# Side-chain variation in a minibinder against a nuclear transport factor 2 family protein

The target is a nuclear transport factor 2 family protein from Bacteroidota.

Target sequence: MKQIKQTIEAFVKGGDTNDKELLDKVVHPAYQNIQDGFFKEKGIYVISKTEYLDLVDKKTFGGSPRTIHYESLEQMGNIAIAKVVLESKYLKFFSTIVSVFESDRWLVISNIPIVEIKEPIA

Starting binder sequence: MSYNDFSEKDKKKIVKEVEKEFAKLPKPISLEEIAQVVYKVGKKFGIDELPDLFPKALEIANQ

Backbone model:
Amino acid sequence: MKQIKQTIEAFVKGGDTNDKELLDKVVHPAYQNIQDGFFKEKGIYVISKTEYLDLVDKKTFGGSPRTIHYESLEQMGNIAIAKVVLESKYLKFFSTIVSVFESDRWLVISNIPIVEIKEPIA
Amino acid sequence: MSYNDFSEKDKKKIVKEVEKEFAKLPKPISLEEIAQVVYKVGKKFGIDELPDLFPKALEIANQ
Repeated sequence: MKQIKQTIEAFVKGGDTNDKELLDKVVHPAYQNIQDGFFKEKGIYVISKTEYLDLVDKKTFGGSPRTIHYESLEQMGNIAIAKVVLESKYLKFFSTIVSVFESDRWLVISNIPIVEIKEPIA
Repeated sequence: MSYNDFSEKDKKKIVKEVEKEFAKLPKPISLEEIAQVVYKVGKKFGIDELPDLFPKALEIANQ
């Protein structure tokens, strides 16, 4: 449980700090971000590890600190599923984050966010 | 009301306001900054379905 949370927190921190090297260490090669619109027209969009790291490196994504609230965290063998609420100044993310245990470490293999624009934190 | 519900004339006014706000920001403009501008402009024009404005704002930010 602690190692899974550490991996998820590194994944979030890597995005928040535009740290491509950190993300590369904690994101599985088969990673997929799966989302329905919000930052694009309505429809299902899949973003690979390479694409996500490039967007973060270019500062198109990330760059703002987010708090993490765990609504649930369930481990089933070598698979862990976390439902988290991430919150920045103007954005709130309701994310399902899937992690896998492989080669003696936990890696994030999927993020499925629902993103909301909210009233800013003062 | 959604951005898509406005007349073409009023859509141009909304787009100009977005452009004005982006001109105040250094490039590259982040997703958080786009969200800030969408929120601010949305309030100004009475847009309460903000997700419809966001793709247009993102398009402008990448020009």

All structures and effects on binding described here are computed by a structure prediction model, and none is measured.

## Helices 2 and 3 against the target's aromatic residues

Trial 1 applies A35M to the starting design, which serves as the template until a better variant replaces it. Ala35, in binder helix 2, rests against target Leu91. With this mutation, the modelled complex seems more loosely bound, so alanine stays. The variant cannot be placed reliably on the target, perhaps because the site has no room for a long side chain.

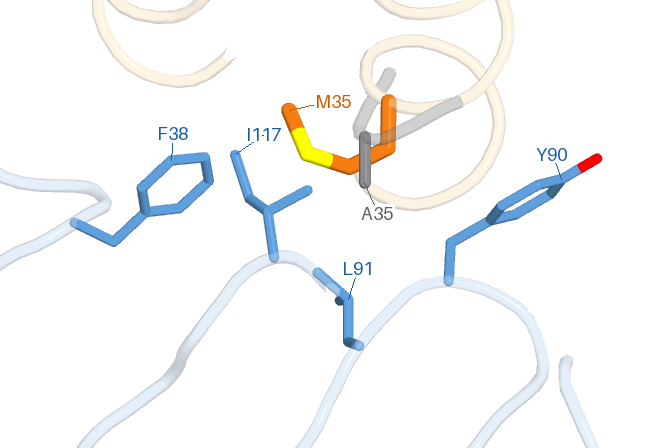
A35M beside target Phe38, Tyr90, Leu91 and Ile117, with the old side chain gray, the new one orange and target residues blue. These views use one predicted model apiece and draw its polar contacts as dashes; a bond that most other predictions lack is treated as absent in the text.

Trial 2, E32L, replaces a helix 2 glutamate that contacts target Ser64 and Tyr90 and hydrogen-bonds to Ser88 and the backbone of Lys89 and Tyr90. Our model suggests that the mutation hinders recognition of the target, and it is dropped. Again no dependable arrangement emerges. A leucine side chain cannot accept hydrogen bonds, so a polar anchor is probably lost.

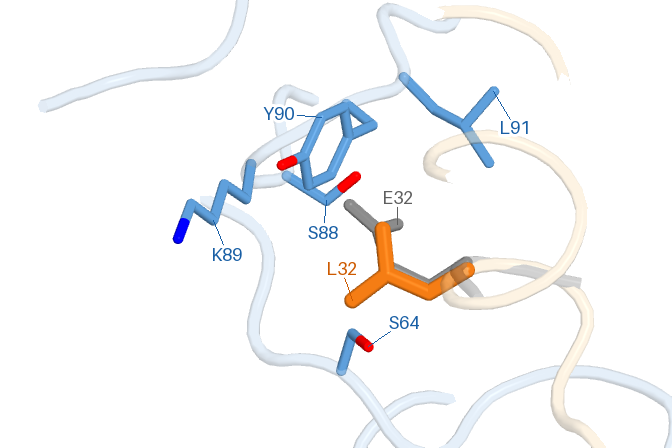
E32L, superimposed on the template's pose, near target Ser64, Ser88, Lys89 and Tyr90.

In trial 3, L58F alters a helix 3 leucine that touches only target Phe39. Set against the template, the variant shows superior predicted binding and takes its place. Phe58 reaches target Phe39, Lys40, Thr60 and Phe61. Binder Pro28 and Glu32 gain contacts with target Lys59 and Lys89, respectively, while binder Leu31 loses its backbone hydrogen bond to target Thr60. The broader ring plausibly covers this aromatic patch more fully.

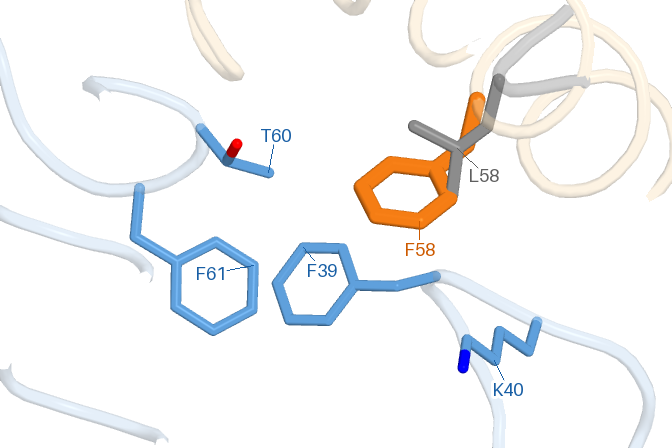
L58F with target Phe39, Lys40, Thr60 and Phe61.

Trial 4, E32D, shortens the glutamate that hydrogen-bonds to the target's Ser88–Tyr90 loop. The predicted effect is a tighter hold, and the mutation is carried forward. Asp32 keeps the bonds to target Ser88 and the Tyr90 backbone but loses that to Lys89. Target Tyr90 also gains a hydrogen bond with binder Gln36 and parts from binder Tyr39. The shorter carboxylate may seat the helix better while preserving the anchor.

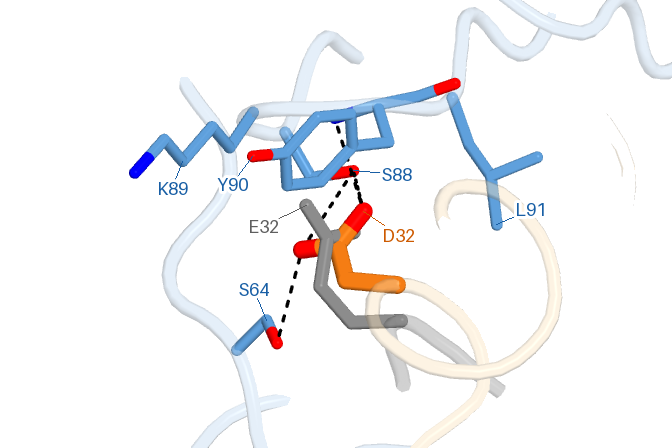
E32D with target Ser64, Ser88, Lys89 and Tyr90.

Trial 5 introduces Q36M in helix 2, where glutamine both lies against target Tyr90 and hydrogen-bonds to it. The computed consequence is preserved binding, and the template is unchanged. Met36 keeps the contact without the hydrogen bond, which suggests that the bond is dispensable or that nonpolar contact compensates.

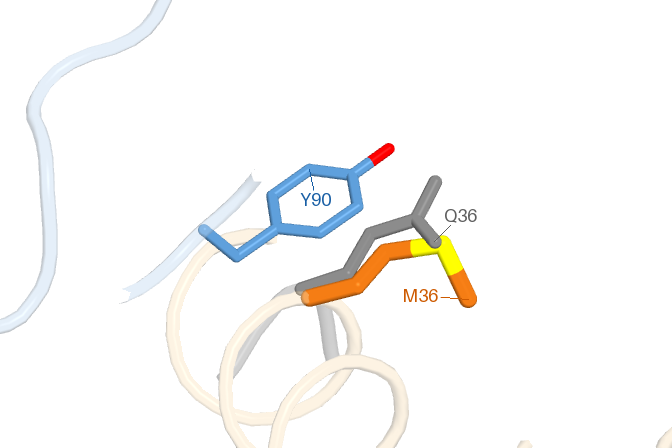
Q36M beside target Tyr90.

Trial 6 combines D32T, at the anchor to target Ser88 and Tyr90, with Y39F, at a helix 2 tyrosine touching target Glu119 and Pro120. With both, the modelled complex seems far more loosely bound, and neither is kept. No trustworthy placement is obtained. Loss of the carboxylate would agree with the E32L result, but the two mutations cannot be separated here.

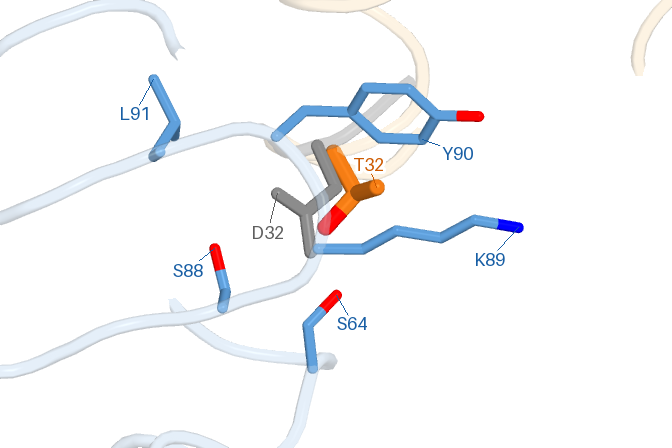
D32T, superimposed on the template's pose, near target Ser64, Ser88, Lys89 and Tyr90.

## Helix 2 and the loop preceding it

Trial 7, S30L, changes a binder loop serine that only grazes target Gly62 and Ser64. Our model suggests that leucine enhances recognition, and it enters the template. Leu30 settles against target Lys59 and Gly63. Its longer, nonpolar side chain probably spans a gap, since a lysine's hydrocarbon stem and a glycine's exposed backbone both offer surface for packing.

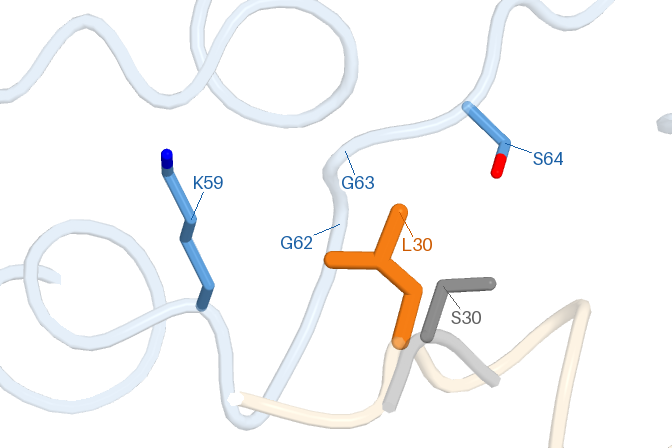
S30L with target Lys59, Gly62, Gly63 and Ser64.

Trial 8 repeats Q36M in the Leu30 template, where Gln36 still hydrogen-bonds to target Tyr90. Compared with that template, the variant is practically indistinguishable in predicted binding and is not adopted. Methionine again lies against the tyrosine, apparently an even exchange for the polar interaction.

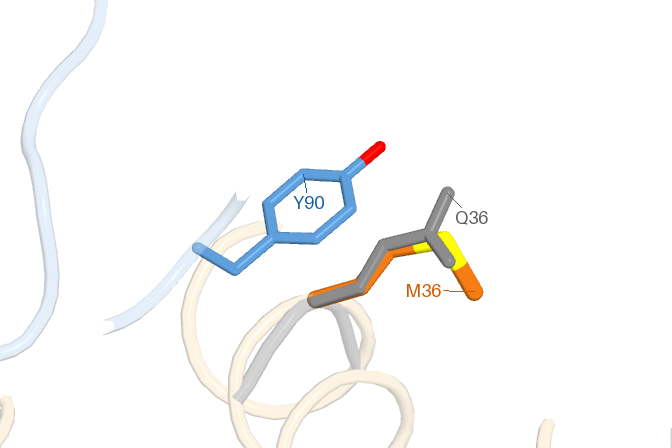
Q36M next to target Tyr90.

Trial 9 pairs L30E with L50Y. Binder Leu30 contacts target Lys59 and Gly63, and binder Leu50, in helix 3, contacts target Ile117. The modelled hold becomes far looser, so both leucines remain. Glu30 merely brushes target Gly63 and Ser64, forming no salt bridge with Lys59, while Tyr50 still meets Ile117. Binder Asp32 gains a hydrogen bond to the target's Lys89 backbone. Lost loop packing, excess bulk at position 50, or both may be responsible.

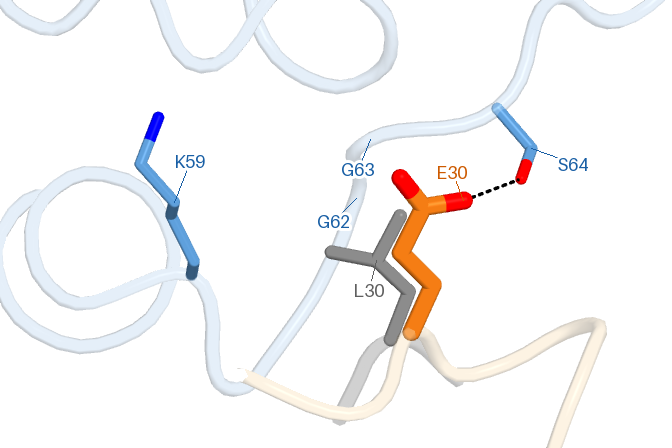
L30E with target Lys59, Gly62, Gly63 and Ser64.

Trial 10, Y39S, removes the binder ring that lies against target Glu119 and Pro120. The predicted consequence is essentially preserved binding, and the template stands. Ser39 makes only glancing contact with target Ile117 and Lys118, so the tyrosine seems to offer little net benefit despite its size.

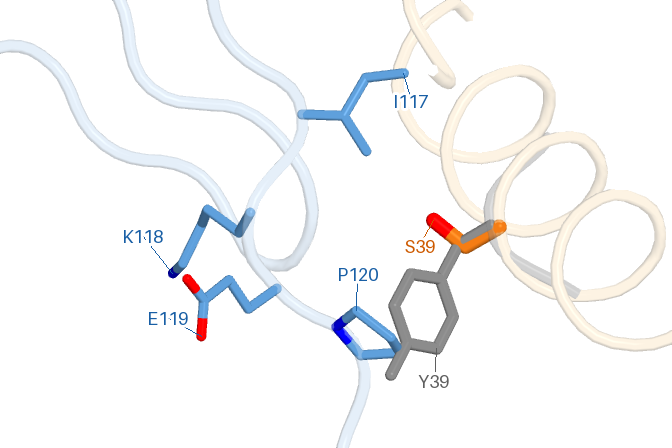
Y39S with target Ile117, Lys118, Glu119 and Pro120.

In trial 11, Q36I puts a branched hydrocarbon in place of the glutamine bonded to target Tyr90. With isoleucine, the computed complex seems about as tightly bound, and glutamine is retained. Ile36 touches target Tyr90 and Pro120, and binder Asp32 adds a hydrogen bond to the target's Lys89 backbone. These gains may simply offset the lost bond.

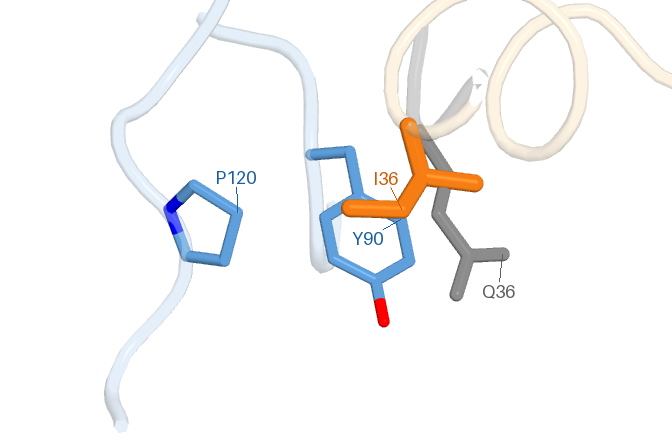
Q36I with target Tyr90 and Pro120.

## The surface around target Phe38 and Phe39

Trial 12, P55W, enlarges a helix 3 proline that sits against target Lys40 and Glu41. Our model suggests that this hinders recognition, so proline stays. Trp55 keeps both neighbours and adds target Phe39, while binder Ala35 reaches target Ile117. The contacts alone do not explain the decline.

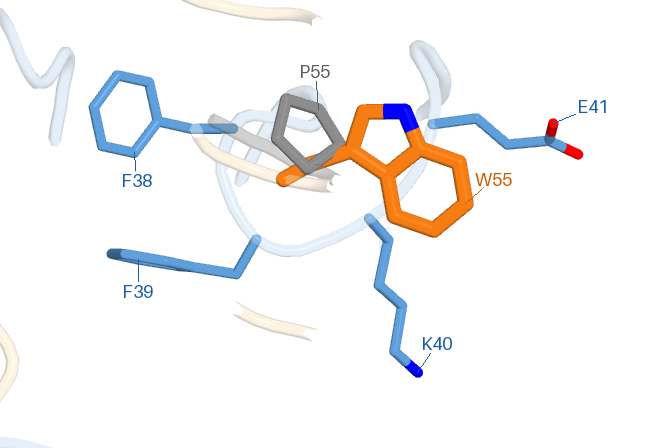
P55W with target Phe38, Phe39, Lys40 and Glu41.

Trial 13, P55D, places a charge at the same site beside target Lys40 and Glu41. Set against the template, the variant has inferior predicted binding and is discarded. Asp55 contacts target Phe38 and hydrogen-bonds to the Phe39 backbone. Binder Ala35 again reaches target Ile117, but binder Leu31 loses target Phe61. Since two very different replacements both fare worse, proline's compact, rigid ring may help position helix 3.

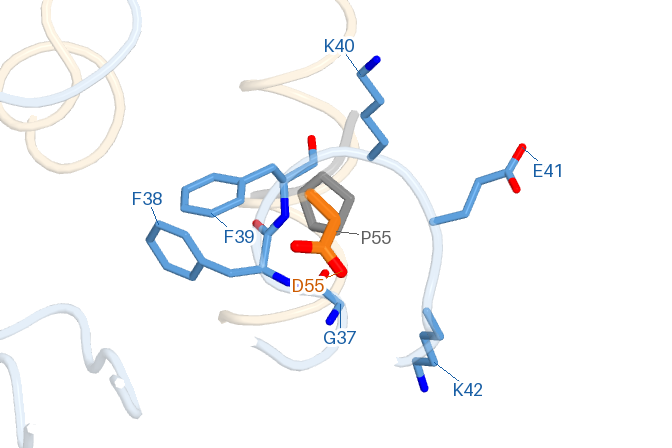
P55D with the target segment from Gly37 to Lys42.

Trial 14 joins L31K in helix 2 to F54Y in helix 3. Binder Leu31 contacts target Phe39 and Phe61, and binder Phe54 contacts target Phe38, Phe39 and Ile117. The expected effect is a far looser hold, and the pair is rejected. The model finds no convincing way to seat the variant. Burying a charge or a hydroxyl among nonpolar residues is probably costly, although each mutation's share is unknown.

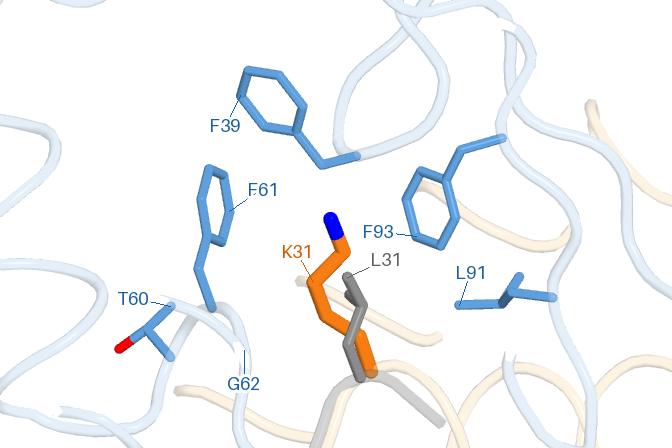
L31K with target Phe39, Phe61, Leu91 and Phe93.

## The edge at target Tyr90 and Glu119

Trial 15 combines K12R, at a helix 1 lysine without persistent target contact, and Q36M, at the glutamine bonded to target Tyr90. Binding is predicted to be preserved, and the template is unchanged. Arg12 likewise finds no lasting partner and Met36 again rests on Tyr90, consistent with two roughly neutral mutations.

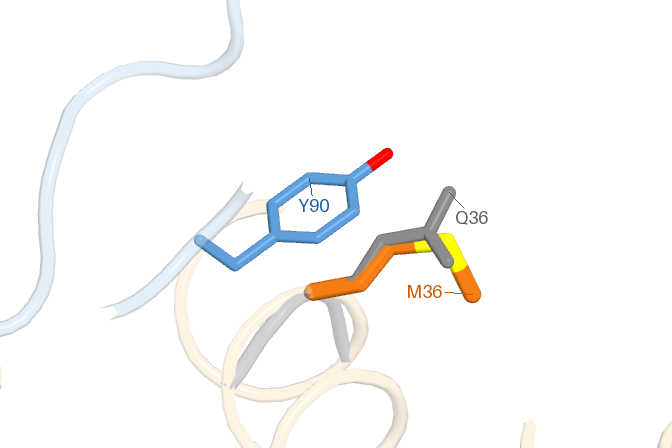
Q36M alongside target Tyr90.

Trial 16 combines Q36M with Y39L, replacing that glutamine and the binder tyrosine touching target Glu119 and Pro120. With both, the modelled complex seems more tightly bound, and the variant becomes the template. Met36 contacts target Tyr90, and Leu39 spans target Tyr90 and Glu119. Binder Lys43 forms a salt bridge with Glu119, while binder Leu31 loses target Phe61. As Q36M alone is neutral, leucine may be what lets the charges pair, but it is not tested without methionine.

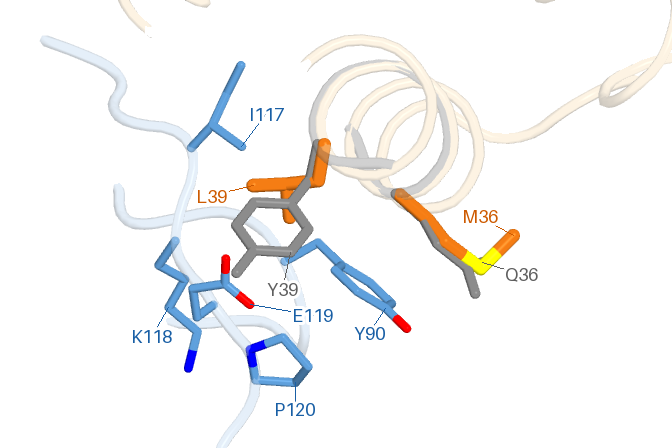
Y39L and Q36M with target Tyr90, Ile117, Glu119 and Pro120.

Trial 17, L39F, puts a ring where the binder's leucine contacts target Tyr90 and Glu119. Our model suggests that it hinders recognition, and leucine is kept. The new phenylalanine touches target Glu119 and Pro120, as the tyrosine did, and binder Lys43 loses its salt bridge. This supports the inference that leucine suits a geometry in which the bridge can form.

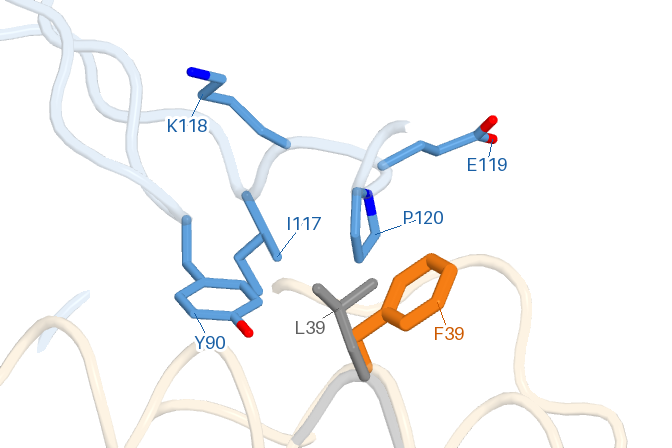
L39F with target Tyr90, Ile117, Glu119 and Pro120.

## The binder loop facing target Lys59

Trial 18, P28W, replaces a binder loop proline that rests on target Lys59. Compared with the template, the variant has far inferior predicted binding and is set aside. Trp28 still touches Lys59, but binder Lys43 loses its salt bridge to target Glu119, and binder Leu50 leaves target Ile117. These distant losses suggest that a bulkier or more flexible loop shifts the whole binder.

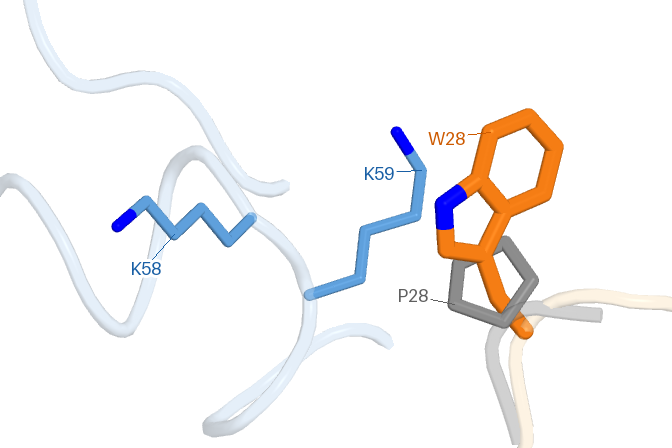
P28W with target Lys58 and Lys59.

Trial 19, L30P, alters the loop leucine lying against target Lys59 and Gly63. The predicted hold is looser, so leucine remains. Pro30 only skims target Gly62, Gly63 and Ser64. Binder Leu31 trades target Leu91 for Phe61, and binder Asp32 gains contact with target Lys89 and a hydrogen bond to its backbone. Like serine and glutamate, proline does not engage Lys59, which probably accounts for the decline.

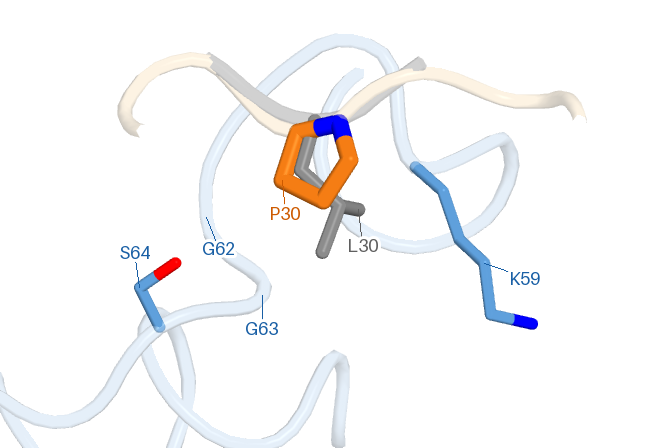
L30P with target Lys59, Gly62, Gly63 and Ser64.

## The interface as a whole

The best design is that of trial 16, carrying S30L, E32D, Q36M, Y39L and L58F. It is predicted to bind far better than the starting design, with a confidently modelled interface.

Its sequence: MSYNDFSEKDKKKIVKEVEKEFAKLPKPILLDEIAMVVLKVGKKFGIDELPDLFPKAFEIANQ

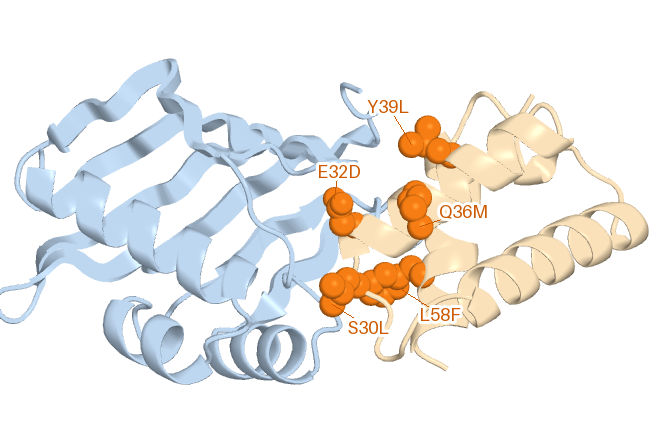
The whole final complex, with the target pale blue, the binder pale orange and side chains that differ from the start as orange spheres.

The predictions favor a largely nonpolar binder face with a short acidic anchor. Binder Leu31, Phe54 and Phe58 cover the aromatic patch around target Phe39, with phenylalanine preferred to leucine at 58. Binder Ala35 fits against target Leu91, while binder Val38 and Leu50 meet target Ile117. The anchor, Asp32, hydrogen-bonds to the target's Ser88–Tyr90 loop and outranks glutamate, which in turn outranks leucine.

At the margins, the model prefers leucine at binder position 30, against target Lys59 and Gly63, and at position 39, where, alongside Met36, it accompanies the salt bridge from binder Lys43 to target Glu119. Position 36 itself tolerates glutamine, methionine or isoleucine.

The predictions argue against methionine at 35, proline at 30, phenylalanine at 39, removal of the carboxylate at 32, and the tested replacements of binder Pro28 and Pro55. Charges at 30 or 31 and tyrosines at 50 or 54 also warrant caution, although that evidence comes only from paired mutations.